A phenylalanine in a loop is the lone aromatic residue at the largely helical site examined here on the biofilm development protein YmgB/AriR from Kosakonia. All structures and binding outcomes described were computed, not measured.

Target sequence: MNNPTATLPQTLQSVFSVFEAEKEIIDEVTRELQAVKATVANKDIMLALIARVETETDVIRKDVLRNALELVVLRTLDV

Starting nanobody: QVQLQESGGGLVQAGGSLRLSCAASGNISIFRIMGWYRQAPGKEREFVAAIDIRGRAAYADSVKGRFTISRDNAKNTVYLQMNSLKPEDTAVYYCASLTGLYWGQGTQVTVSS

Predicted complex (target, then binder):
Amino acid sequence: MNNPTATLPQTLQSVFSVFEAEKEIIDEVTRELQAVKATVANKDIMLALIARVETETDVIRKDVLRNALELVVLRTLDV
Amino acid sequence: QVQLQESGGGLVQAGGSLRLSCAASGNISIFRIMGWYRQAPGKEREFVAAIDIRGRAAYADSVKGRFTISRDNAKNTVYLQMNSLKPEDTAVYYCASLTGLYWGQGTQVTVSS
């Protein structure tokens, strides 16, 4: 079977080039988790983002957090 | 339940234009980042474009500058304006959530030379 990753990596590159704030939040959460965990899985990042969404009151920031969560889900499919 | 219905496909000459529509039924908040994918016979699914709820759009390099994705949140509808069509754009086009959890049934686009 031909390698399907060319489509998914291109999707991630295209999306992250536009959604920079979302990428930065994902990277920030990842770094925070890496400081306290030996291994950080995408599930850990999703849970941390969900917790931030639950406490965020600003509509725009909340929207960015929800977008970031969808991007982590997309990246999980690219494993 | 969420349903996605594509329309607007058809046969068009190379260099021509088509506008695809995707009507969604259900709560708009589930459709934060929506997109278009396409699949030609014997090929794997290909990302075309995505748009978030605020209207920021991302495109595959192969369509950038020719295709425009847009959305009307009041109508729960996503659009794909396809200009300068080429025979290699021939495919079934699917409206979908970004992750592919929800898919429409697809609409055929055929570009003749």

Residues are numbered sequentially along each chain, not by an antibody scheme. In the starting model, binder residues Ile33 (CDR1), Asp52 and Arg56 (both CDR2) gathered around that phenylalanine, target Phe19. Binder arginines paired with target Glu22 and Asp63, while CDR3 covered target Val73, Leu74 and Leu77. Each design was made from, and compared with, the best so far, called the parent.

The D52E replacement was predicted to be neutral. Like the aspartate, binder Glu52 lay against target Phe19 and hydrogen-bonded to Asn67. Its charge was no longer close to that of target Glu22, but this brought no evident gain, and the starting design remained the parent.

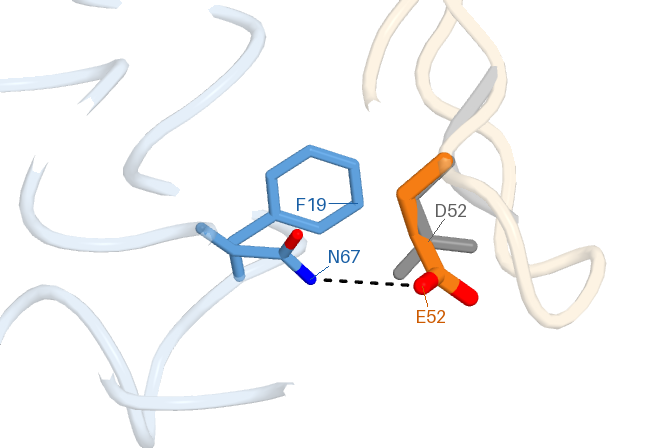
D52E beside target Phe19 and Asn67, with the old side chain in gray, the new one in orange and target residues in blue. The close-ups each come from a single predicted structure, whose polar contacts are dashed; the text counts only contacts that most of the models share.

I33T scored below the parent. Binder Ile33 had rested against target Phe19 and Glu70, and the threonine design could not be placed reliably on the target. A smaller, more polar side chain may have covered this surface less well.

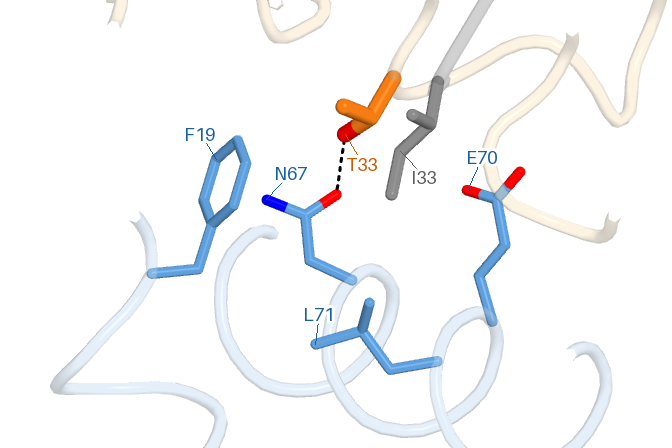
I33T with target Phe19, Asn67, Glu70 and Leu71.

I33K was predicted to diminish binding greatly. No dependable binding geometry emerged, so the lysine's contacts were unknown. Despite the target's nearby acids, the space that isoleucine had filled probably suited a hydrocarbon better than a charge.

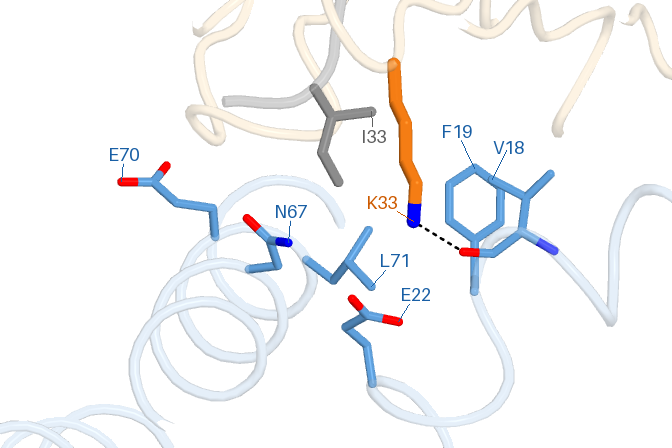
I33K with target Val18, Phe19, Glu22, Asn67, Glu70 and Leu71.

The CDR1 pair I30S+R32N scored far above the parent and took its place. Binder Arg32 had formed a salt bridge with target Asp63, but also lay close to the positive charge of target Arg66. Asn32 gave up the bridge, kept the hydrogen bonds to target Asn67 and the Asp63 backbone, and added one from its own backbone to Glu70. Binder residue 30 only grazed Glu70 in either form, and binder Ile33 lost contact with Phe19. Relief of charge repulsion and the extra hydrogen bond were plausible causes, although neither replacement was tested alone.

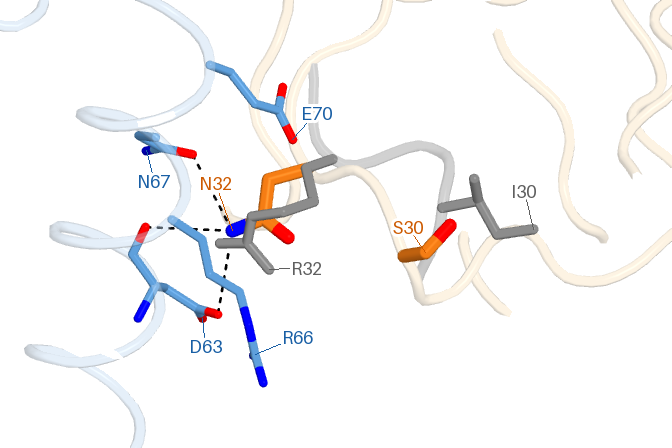
I30S+R32N with target Asp63, Arg66, Asn67 and Glu70.

F31V, also in CDR1, was predicted to be beneficial and was carried forward. Neither phenylalanine nor valine made more than marginal contact with target Glu70. Elsewhere, binder Thr99 gained contact with target Glu70 and lost it with Leu74. These small shifts did not clearly explain the improvement.

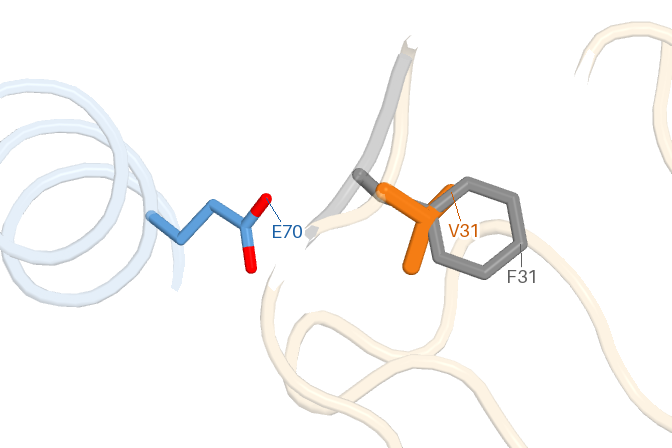
F31V with target Glu70.

In CDR2, A58F+Y59N was predicted to be strongly deleterious. Binder Ala58 had sat against target Val15 and Val18, and Phe58 touched both as well as Ser14. Binder Tyr59 had made a backbone hydrogen bond to Ser14, whereas Asn59 had no consistent partner on the target. The ring may have crowded the target helix, but the two effects could not be separated.

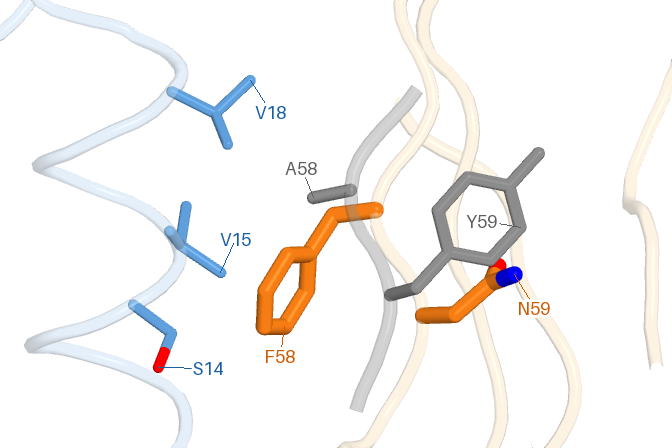
A58F+Y59N with target Ser14, Val15 and Val18.

The I33N+L98G design scored far below the parent. Binder Ile33 had lain against target Asn67 and Glu70, with a backbone hydrogen bond to the latter, and Leu98 in CDR3 had spanned target Val15 and Leu74. The new complex was too uncertain to assign contacts. Loss of hydrophobic bulk at either position, or both, could have been responsible.

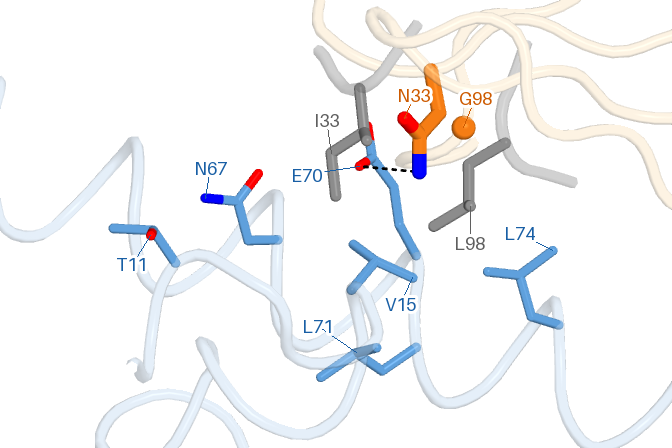
I33N+L98G with target Thr11, Val15, Asn67, Glu70, Leu71 and Leu74.

T99S in CDR3 scored about level with the parent and was not retained. Without the methyl group, binder residue 99 still touched target Val73 but no longer Glu70. Meanwhile, binder Leu101 reached target Val73 and Leu77, and binder Asn32 gained a hydrogen bond to Asp63, perhaps offsetting that loss.

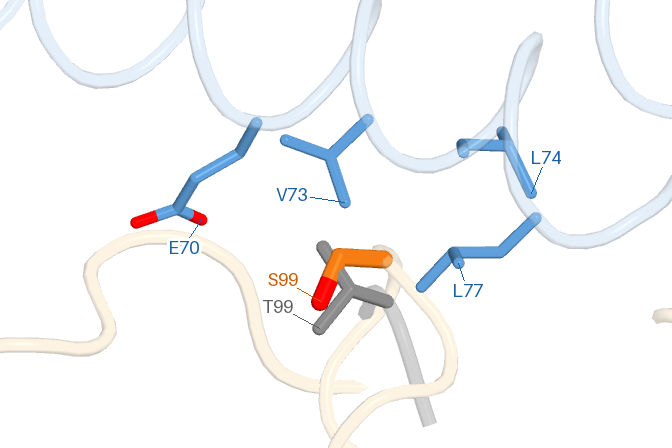
T99S with target Glu70, Val73, Leu74 and Leu77.

A58L was predicted to diminish binding sharply. Leucine met the same target residues as alanine, Val15 and Val18, but binder Phe47 lost contact with target Thr11, and the Tyr59 backbone lost its hydrogen bond to target Ser14. This suggested that extra bulk at position 58 pushed the neighbouring binder surface away from the helix.

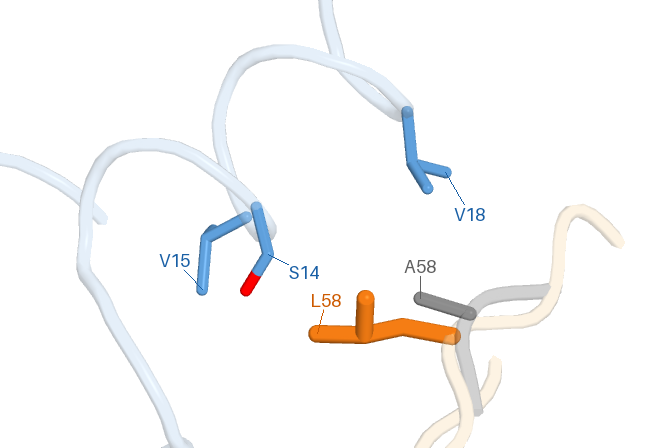
A58L with target Ser14, Val15 and Val18.

At the same position, A58S scored below the parent. Serine kept the contacts with target Val15 and Val18 and added hydrogen bonds to the backbone of Ser14 and Val15, while the bond from binder Tyr59 disappeared. The new bonds may not have repaid the cost of removing a hydroxyl from water and placing it beside two valines.

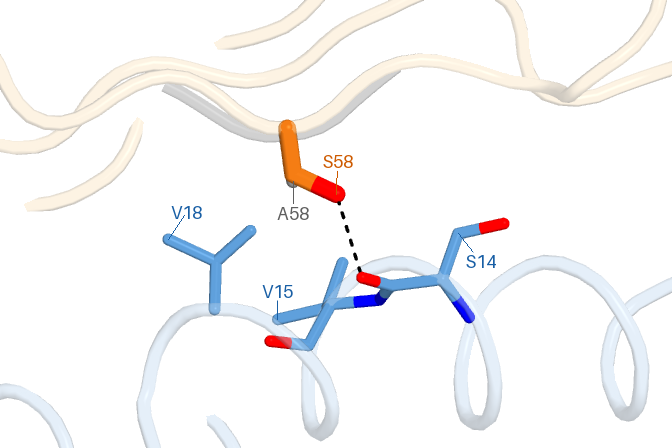
A58S with target Ser14, Val15 and Val18.

The adjacent replacement A57I was predicted to be highly deleterious. Binder residue 57 scarcely reached target Val18 before or after, and the Tyr59 backbone again lost its bond to target Ser14. Direct contacts explained little; the larger, branched side chain might have disturbed the shape of CDR2.

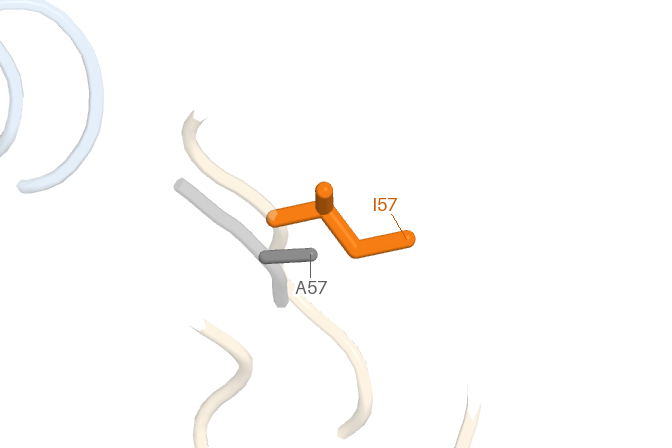
A57I, with no target residue near enough to be drawn.

T99V was predicted to diminish binding. Exchanging the hydroxyl for a methyl group preserved the contacts with target Glu70 and Val73 and added one with Leu74. Since serine had been tolerated, a hydroxyl near the charged Glu70 appeared more useful than additional nonpolar contact, although no hydrogen bond from it to the target was seen.

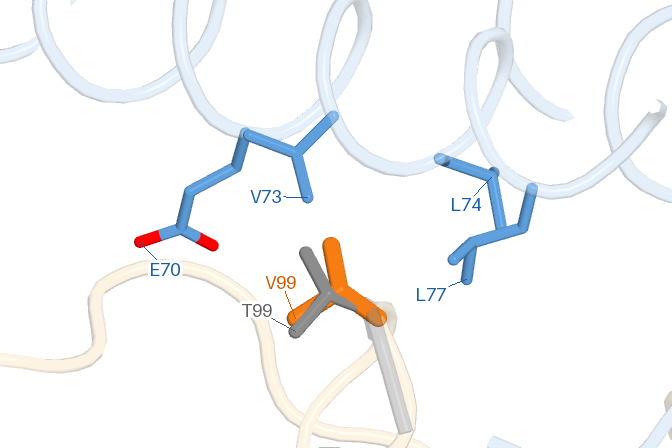
T99V with target Glu70, Val73, Leu74 and Leu77.

With D52S+A57L, the design scored far below the parent. Binder Asp52 had touched target Phe19 and hydrogen-bonded to Asn67, while Ala57 lay at the fringe of the interface. The modelling settled on no trustworthy arrangement for the new pair. Serine may have been too short to reach Asn67, or bulk at position 57 may again have been costly.

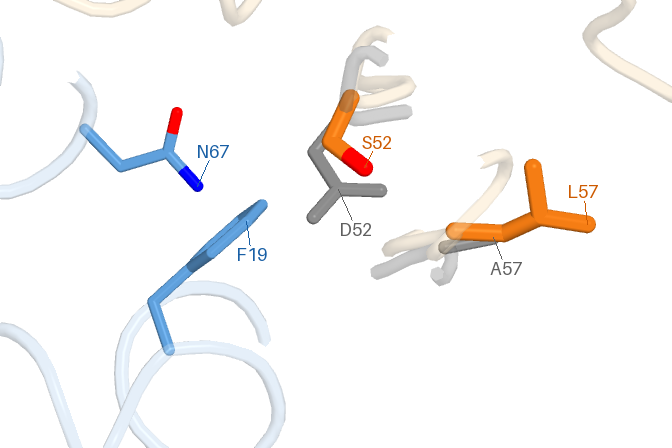
D52S+A57L with target Phe19 and Asn67.

I33L was predicted to be neutral, so the parent kept its isoleucine. Leucine preserved the contact with target Asn67 and the backbone hydrogen bond to Glu70, and traded packing against Glu70 for Phe19 and Leu71. The bond between binder Tyr59 and target Ser14 was lost. Alongside the threonine and lysine results on the starting design, this pointed to a preference for a sizeable aliphatic side chain.

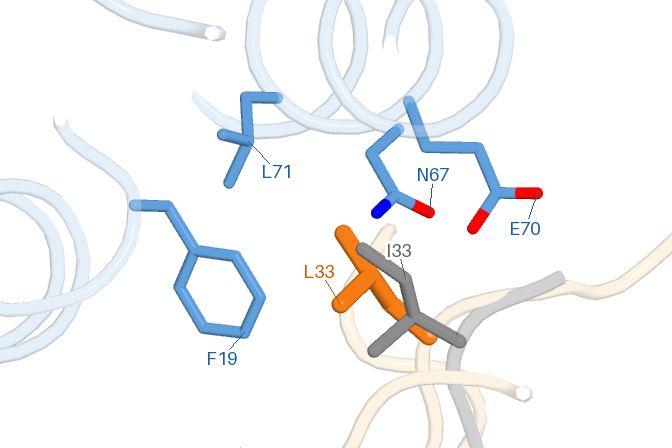
I33L with target Phe19, Asn67, Glu70 and Leu71.

Together, A58S+L98Q were predicted to diminish binding severely. Binder Ala58 and Leu98 had both touched target Val15, also reaching Val18 and Leu74 respectively, but the new design's placement was unreliable. Because A58S alone had cost less on the same parent, the polar glutamine probably added a penalty at this hydrophobic patch.

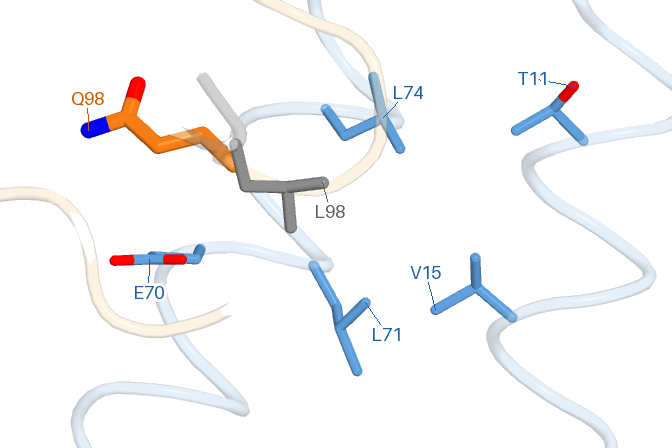
L98Q with target Thr11, Val15, Glu70, Leu71 and Leu74.

D52E, now made on the parent carrying I30S+F31V+R32N, was predicted to boost binding and was kept. Binder Glu52 retained the contact with target Phe19 and the hydrogen bond to Asn67, and stayed near the like charge of Glu22. Binder Ile33 regained Phe19, and Asn32 gained a hydrogen bond to target Asp63 while losing contact with Arg66. Binder Tyr59 lost its bond to Ser14, which therefore seemed dispensable. As D52E had been neutral earlier, its benefit apparently depended on the altered CDR1.

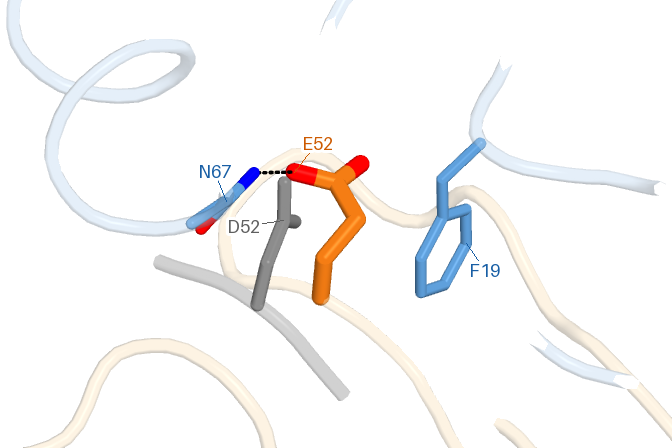
D52E with target Phe19 and Asn67.

The best design carried I30S+F31V+R32N+D52E, scored far above the starting nanobody and had a confidently predicted interface.

Final sequence: QVQLQESGGGLVQAGGSLRLSCAASGNISSVNIMGWYRQAPGKEREFVAAIEIRGRAAYADSVKGRFTISRDNAKNTVYLQMNSLKPEDTAVYYCASLTGLYWGQGTQVTVSS

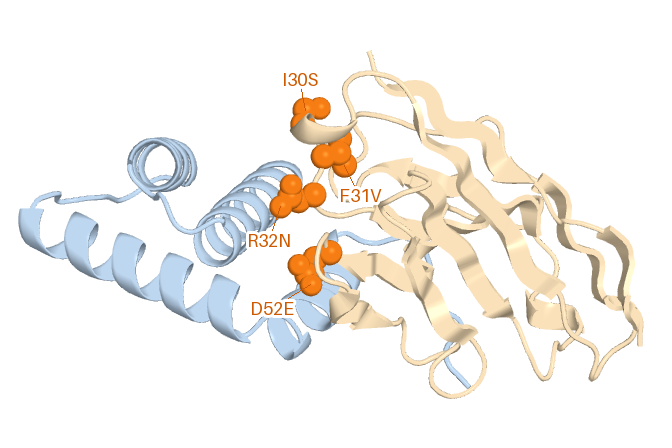
The final complex, with the target in pale blue, the binder in pale orange and side chains that differ from the start as orange spheres.

Against the polar part of this target, the predictions favored hydrogen bonds from binder Asn32 to Asp63, Asn67 and Glu70, in a CDR1 that also carried Ser30 and Val31. In that setting, glutamate was preferred at binder position 52, against target Phe19 and Asn67. Binder Arg54 and Arg56 supplied salt bridges to target Asp63 and Glu22, and framework Phe47 covered target Thr11 and Ser14, though none of the three was varied.

For packing, the predictions favored isoleucine or leucine at binder position 33 near target Phe19, alanine at 58 against Val15 and Val18, leucine at 98 against Leu74, and threonine or serine at 99 beside Val73. They argued against polar or charged side chains at binder position 33, anything larger than alanine at 57 or 58, and valine at 99. Less certainly, since the evidence came from paired replacements, they also disfavored giving up binder Leu98 or placing a positive charge beside target Arg66.